# Side-chain replacements in a nanobody against a DUF2190 protein

The target was a DUF2190 domain-containing protein from Methylobacterium, possibly a single domain of it.

Target sequence: MATNTAPVQPPAREYRAQVSHTVRRSVSFSDSTFVMPASIPAGALITSTQVLVATAFSAGAALTVGSAPGGNDIVAAADSAVTAAGVKRPDTATLKGPLAADTTLYGTITGGPAAGQAVVVFHYVPNNDA

Starting nanobody, numbered sequentially rather than by an antibody scheme: QVQLQESGGGLVQAGESLRLSCAASGGTFSIKIMGWFRQAPGKEREFVASIVLSDGNPYAMDFVKGRFTISRDNSKNTLYLQMNSLKPEDTAVYYCAAQGRYGDLSKEEDYDYWGQGTQVTVSS

The two are predicted to dock like this:
Amino acid sequence: MATNTAPVQPPAREYRAQVSHTVRRSVSFSDSTFVMPASIPAGALITSTQVLVATAFSAGAALTVGSAPGGNDIVAAADSAVTAAGVKRPDTATLKGPLAADTTLYGTITGGPAAGQAVVVFHYVPNNDA
Amino acid sequence: QVQLQESGGGLVQAGESLRLSCAASGGTFSIKIMGWFRQAPGKEREFVASIVLSDGNPYAMDFVKGRFTISRDNSKNTLYLQMNSLKPEDTAVYYCAAQGRYGDLSKEEDYDYWGQGTQVTVSS
Repeated sequence: MATNTAPVQPPAREYRAQVSHTVRRSVSFSDSTFVMPASIPAGALITSTQVLVATAFSAGAALTVGSAPGGNDIVAAADSAVTAAGVKRPDTATLKGPLAADTTLYGTITGGPAAGQAVVVFHYVPNNDA
Repeated sequence: QVQLQESGGGLVQAGESLRLSCAASGGTFSIKIMGWFRQAPGKEREFVASIVLSDGNPYAMDFVKGRFTISRDNSKNTLYLQMNSLKPEDTAVYYCAAQGRYGDLSKEEDYDYWGQGTQVTVSS
């Protein structure tokens, strides 16, 4: 061992650059819009999109996520399927990366639901080559 | 304590423009979202537009799209509302509001801090 500080962790290296990062947020029927709590950095690839529906939203409800407020280029309403409980994987969204810029994720819940609870989860791999 | 101070209101004629400003001050800066609401006489307060301060993407109601533009300065301490092509129905008290969290962009109950309001009167 070369260091008296004990090499408690190896330095960050390119083989660790593929570690998936997670952005998540709980949402409910009382929300009409929401903002994910962290932006996804420029150059990143979105590797997984999940909507974990704990309580089914009222009939007619949908959930969207976009790169701009009111948009749906990340989760389209037809893919959200939030009126049934369970894990939804709307991974057919068009915006997956590499992202051109640091991207804030903006959500909506439409249809004016009277019930519903979910967690929205994104996984991404950043571009560590910069 | 976060304090919000609106300015720029006044009396204008229909078709004219007006720019509202809102200066934020006080305590440790923690504001995430700022927005504008308005209340016409005898009506409930309604959402106009808001912005996430970190990236500046606006969110606005359809009735003002194309006429009103929300923005903020580089310091993120001042919020603006540029109001073009004003109509008599835009007459209202305009309130600046802010959230210290990432709540709903359009729901007034999610806004924690409020200004005292500035009167905008649009005459024909």

All structures and binding effects described here were computed, not measured.

## Trial 1: Y102I

With Y102I in CDR3, the nanobody was much less likely to bind, by the model. Tyr102 had rested against the target's Val35 and Pro37, its backbone hydrogen-bonded to Arg25. The variant could not be placed reliably, perhaps because isoleucine branches close to the backbone and fitted poorly.

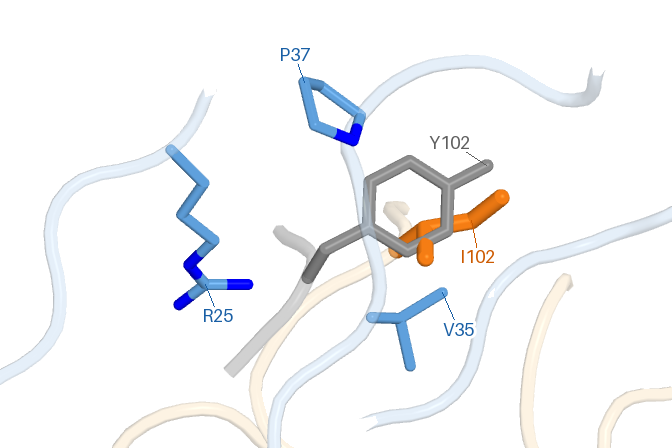
Y102I beside target Arg25, Val35 and Pro37, with the old side chain gray, the new one orange and the target blue. These views use one predicted model apiece and draw its polar contacts as dashes; the text follows the consensus of the predictions, so the two can differ.

## Trial 2: N57G + Y102N

N57G + Y102N was far less likely to bind, by the model. Glycine removed the CDR2 side chain lying against target Pro69 and Tyr106, while asparagine replaced the ring covering Val35 and Pro37. No dependable pose emerged, and either replacement could have been responsible.

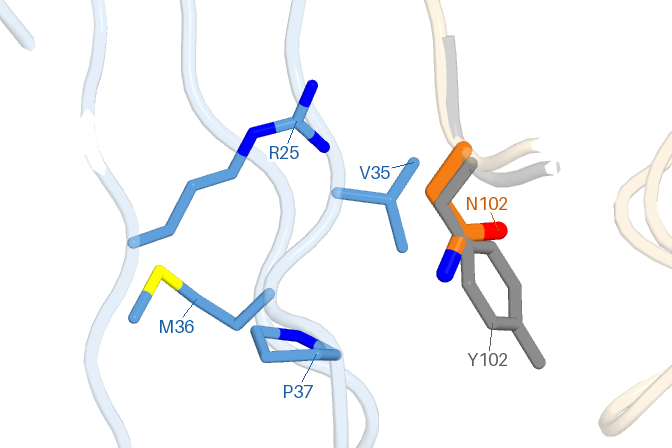
Y102N, overlaid on the earlier pose, near target Arg25, Val35 and Pro37.

## Trial 3: S54R

S54R was predicted to bind more tightly. Ser54 in CDR2 had made no lasting contact. Arginine reached the target's Ala38 and Ser39 and hydrogen-bonded to Thr104 and the backbone of Met36 and Pro37. Its long chain, tipped with hydrogen-bond donors, probably bridged a gap that serine could not. This design became the baseline.

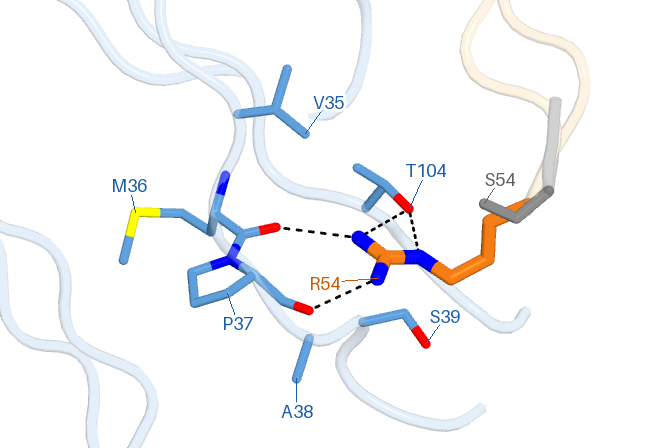
S54R with target Met36, Pro37, Ala38, Ser39 and Thr104.

## Trial 4: R54W

R54W made binding much less likely, by the model. No convincing complex formed. Tryptophan's rigid rings were presumably a poor substitute for arginine's flexible reach toward the target backbone and Thr104, so Arg54 stayed.

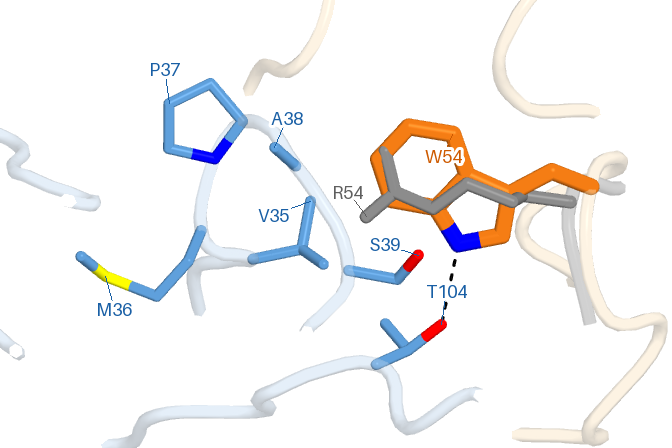
R54W near target Met36, Pro37 and Thr104.

## Trial 5: G103N

The G103N variant was predicted to bind more weakly. Gly103 in CDR3 had only grazed the target's Arg25 and Val35, and asparagine did no more. Burdening the loop with a side chain that found no partner may have been costly, though the contacts showed no clear cause.

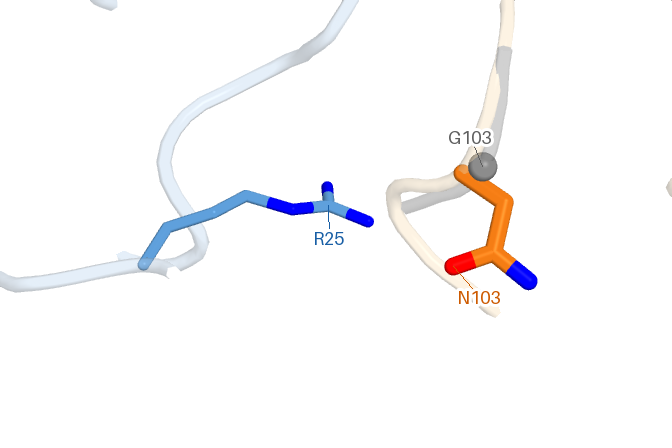
G103N beside target Arg25.

## Trial 6: Y102F + D104S

Weaker binding was predicted for Y102F + D104S. Phe102 kept target Arg25 and Pro37 but lost Val35. The binder's Asp104 had hydrogen-bonded to Ser32 and Thr33, close to the like-charged Asp31. Serine removed that repulsion and bonded to Thr33 and the Asp31 backbone, but gave up Ser32 and the packing against Thr33.

Nearby, binder Ser106 gained hydrogen bonds to Thr33, and Lys107 formed a salt bridge with Asp31. The lost contacts may have outweighed these gains, but neither replacement could be singled out.

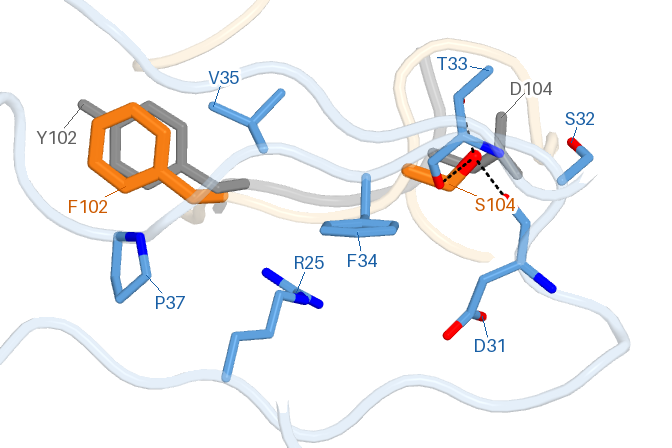
Y102F + D104S with target Asp31, Ser32, Thr33, Val35 and Pro37.

## Trial 7: D104N + S106N

D104N + S106N, both in CDR3, was predicted to bind more tightly. Asn104, similar to aspartate in shape but neutral, hydrogen-bonded to target Asp31 and the Ser32 backbone, and nestled against Asp31, Thr33 and Phe34. Asn106 preserved serine's bond to Ser32 and added one to the Thr33 backbone.

The binder's Gly103 and Leu105 now paired backbone to backbone with target Val35 and Thr33, as neighbouring strands do, and Leu105 also reached Pro69. Relief of charge repulsion plausibly helped the loop settle, although the credit belonged to the pair. Both replacements entered the baseline.

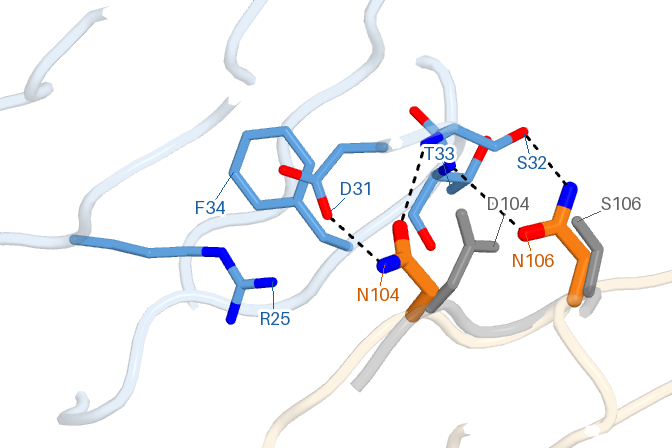
D104N + S106N with target Asp31, Ser32, Thr33 and Phe34.

## Trial 8: V52I + Y59R

By the model, V52I + Y59R was much less likely to bind. In CDR2, Val52 had touched the target's Tyr106, while Tyr59 lay against Thr33 and Pro69 and hydrogen-bonded to Thr33. The variant had no reliable placement. Extra bulk at 52 or a charged chain replacing the ring at 59 might have disrupted this patch.

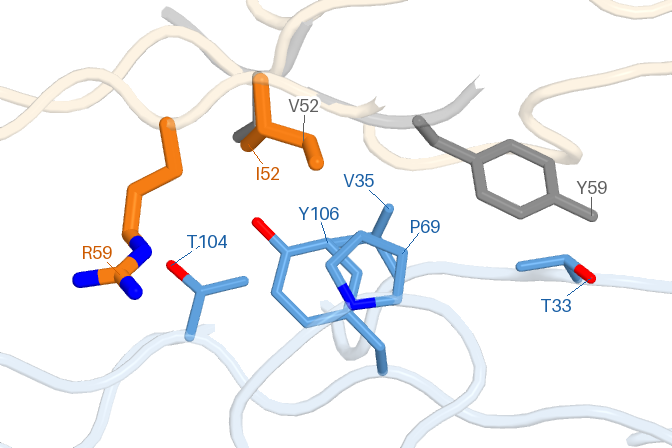
V52I + Y59R, overlaid on the earlier pose, near target Thr33, Pro69 and Tyr106.

## Trial 9: Y102M

Y102M left predicted binding about the same. Methionine retained the backbone bond to target Arg25 and the contact with Val35, though not Pro37. A long, flexible, nonpolar chain could apparently stand in for the ring. Tyr102 remained in the baseline.

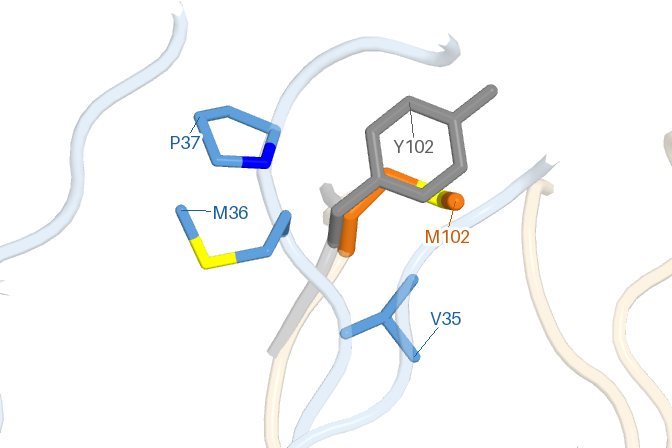
Y102M beside target Val35 and Pro37.

## Trial 10: Y59F

Y59F was predicted to bind about as tightly as the baseline. Removing the hydroxyl cost the hydrogen bond to target Thr33, but the ring still covered Thr33 and Pro69, suggesting that packing mattered more. The baseline kept tyrosine.

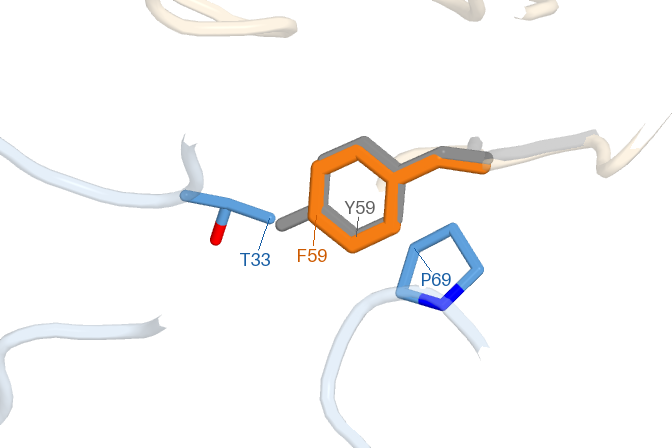
Y59F against target Thr33 and Pro69.

## Trial 11: L105E

L105E was far less likely to bind, by the model. Leu105 in CDR3 had sat among the target's Val35, Pro69 and Tyr106, and glutamate yielded no trustworthy pose. Burying a carboxylate in this largely nonpolar patch would probably strip away its water without offering a compensating charge.

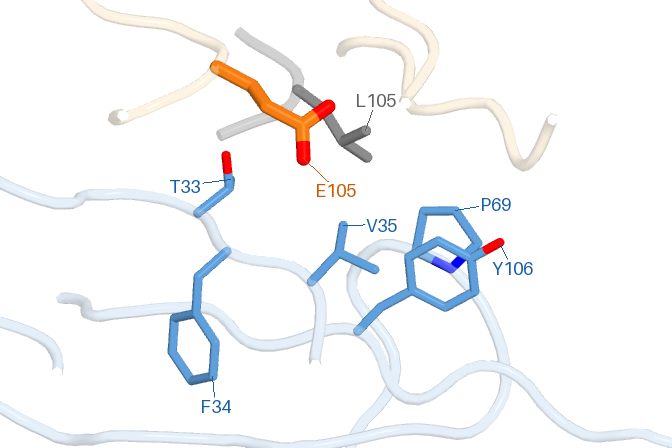
L105E among target Val35, Pro69 and Tyr106.

## Trial 12: N104L + N106Q

For N104L + N106Q, the modelled likelihood of binding fell sharply. The asparagines had hydrogen-bonded along target Asp31, Ser32 and Thr33, and the variant found no convincing position. Leucine's side chain cannot form such bonds, and glutamine may have overshot its partners; their effects were not separated.

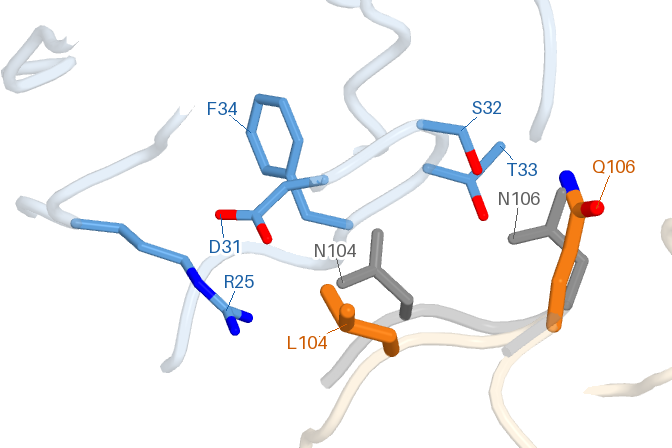
N104L + N106Q near target Asp31, Ser32 and Thr33.

## Trial 13: Y102S

Y102S was predicted to bind more weakly. Serine kept target Arg25 and Val35 but lost Pro37, just as methionine had, so the contacts alone did not explain the difference. The small polar side chain probably covered less of the hydrophobic surface.

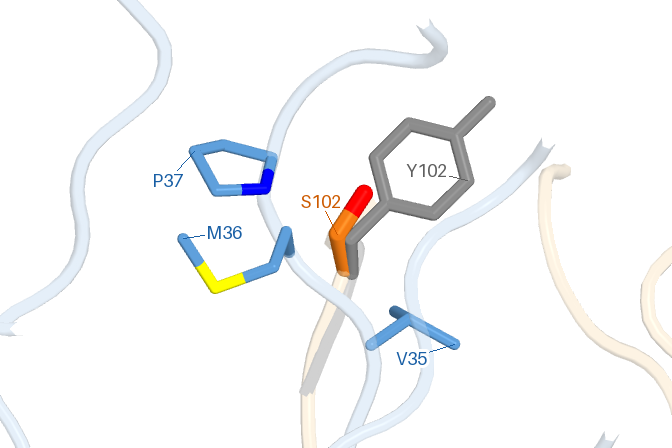
Y102S beside target Val35 and Pro37.

## Trial 14: R54K + Y59I

Binding was much less likely with R54K + Y59I, by the model. Arg54 had contacted target Ala38, Ser39 and Thr104, and Tyr59 had covered Thr33 and Pro69. No reliable complex emerged. Lysine offers fewer hydrogen-bond donors and isoleucine lacks a flat ring, so either could have contributed.

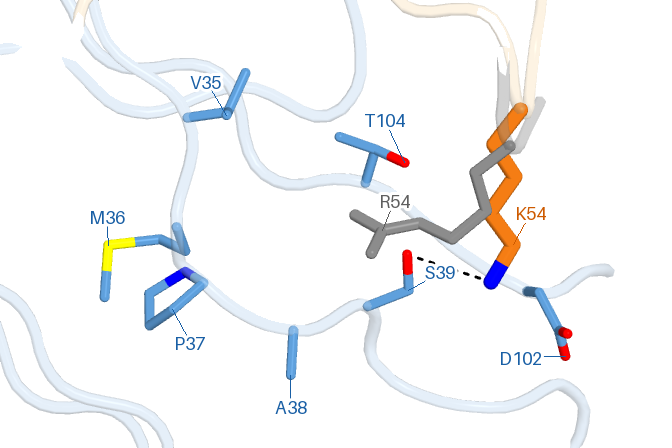
R54K near target Met36, Ala38, Ser39 and Thr104.

## Trial 15: G103N

On the current baseline, G103N was predicted to bind more tightly. Asparagine kept glycine's backbone pairing with target Val35 and added a hydrogen bond to Arg25. Meanwhile, binder Tyr102 lost its backbone bond to Arg25, and Arg54 slipped off Ser39.

The same replacement had weakened predicted binding in trial 5, before D104N + S106N. That pair had apparently positioned the loop so that Asn103 could reach a partner, which shows how a replacement can depend on its neighbours. Asn103 joined the baseline.

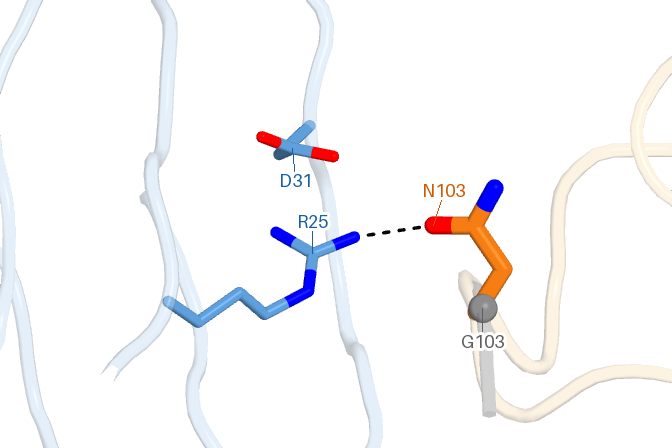
G103N with target Arg25 and Asp31.

## Trial 16: R54K + D55T

Predicted binding was essentially unchanged by R54K + D55T in CDR2. Lysine traded arginine's hydrogen bonds to target Thr104 and the Met36 backbone for one to Ser39. Thr55 kept aspartate's bond to Tyr106 but merely touched Thr104 instead of bonding to it, and binder Asn104 lost its packing against Asp31.

Lysine was thus tolerated in this setting, hinting that Y59I mattered in trial 14, though the backgrounds differed. The baseline was retained.

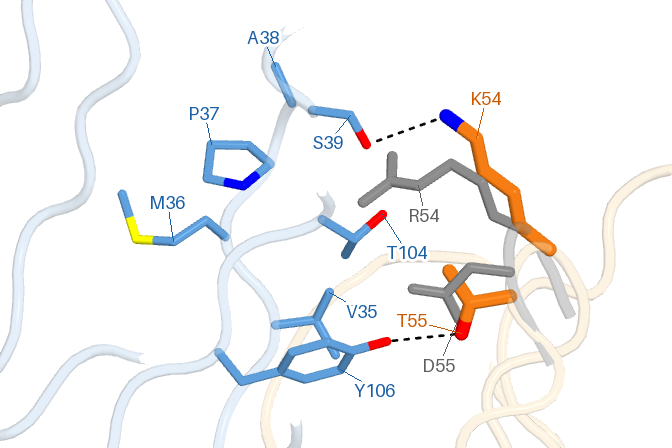
R54K + D55T with target Met36, Ser39, Thr104 and Tyr106.

## The final design and what the target wants

The best design came from trial 15 and carried S54R + G103N + D104N + S106N. It had a confidently modelled interface and was predicted to bind much more tightly than the starting nanobody.

Final sequence: QVQLQESGGGLVQAGESLRLSCAASGGTFSIKIMGWFRQAPGKEREFVASIVLRDGNPYAMDFVKGRFTISRDNSKNTLYLQMNSLKPEDTAVYYCAAQGRYNNLNKEEDYDYWGQGTQVTVSS

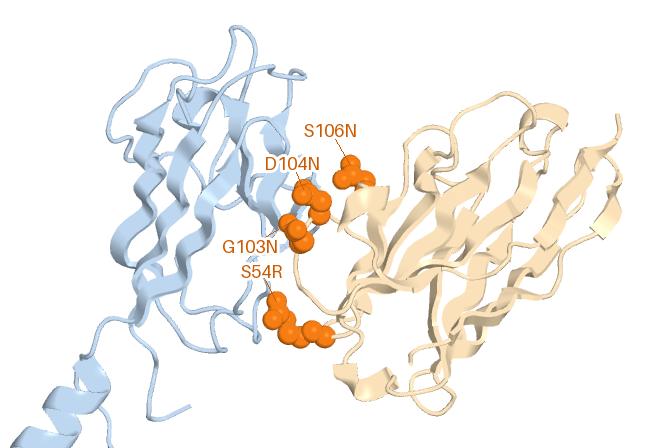
The final complex, with the target pale blue, the binder pale orange and side chains that differ from the start as orange spheres.

The predictions favored a CDR3 paired with the target backbone at Thr33 and Val35. Neutral asparagines at binder positions 104 and 106 together suited target residues Asp31 to Thr33, and with those in place, Asn103 reached Arg25. Position 105 favored hydrophobic leucine, while 102 accepted tyrosine or methionine against Val35.

In CDR2, the predictions favored a long hydrogen-bond donor at 54, with arginine the best supported, and an aromatic ring at 59, whose hydroxyl was dispensable. Binder Val52, Asp55 and Asn57 gathered around target Tyr106, but none was tested alone.

The replacements to avoid, by these predictions, were glutamate at 105, tryptophan at 54, isoleucine or serine at 102, and leucine at 104 combined with glutamine at 106. An acidic side chain facing target Asp31 also appeared unfavorable.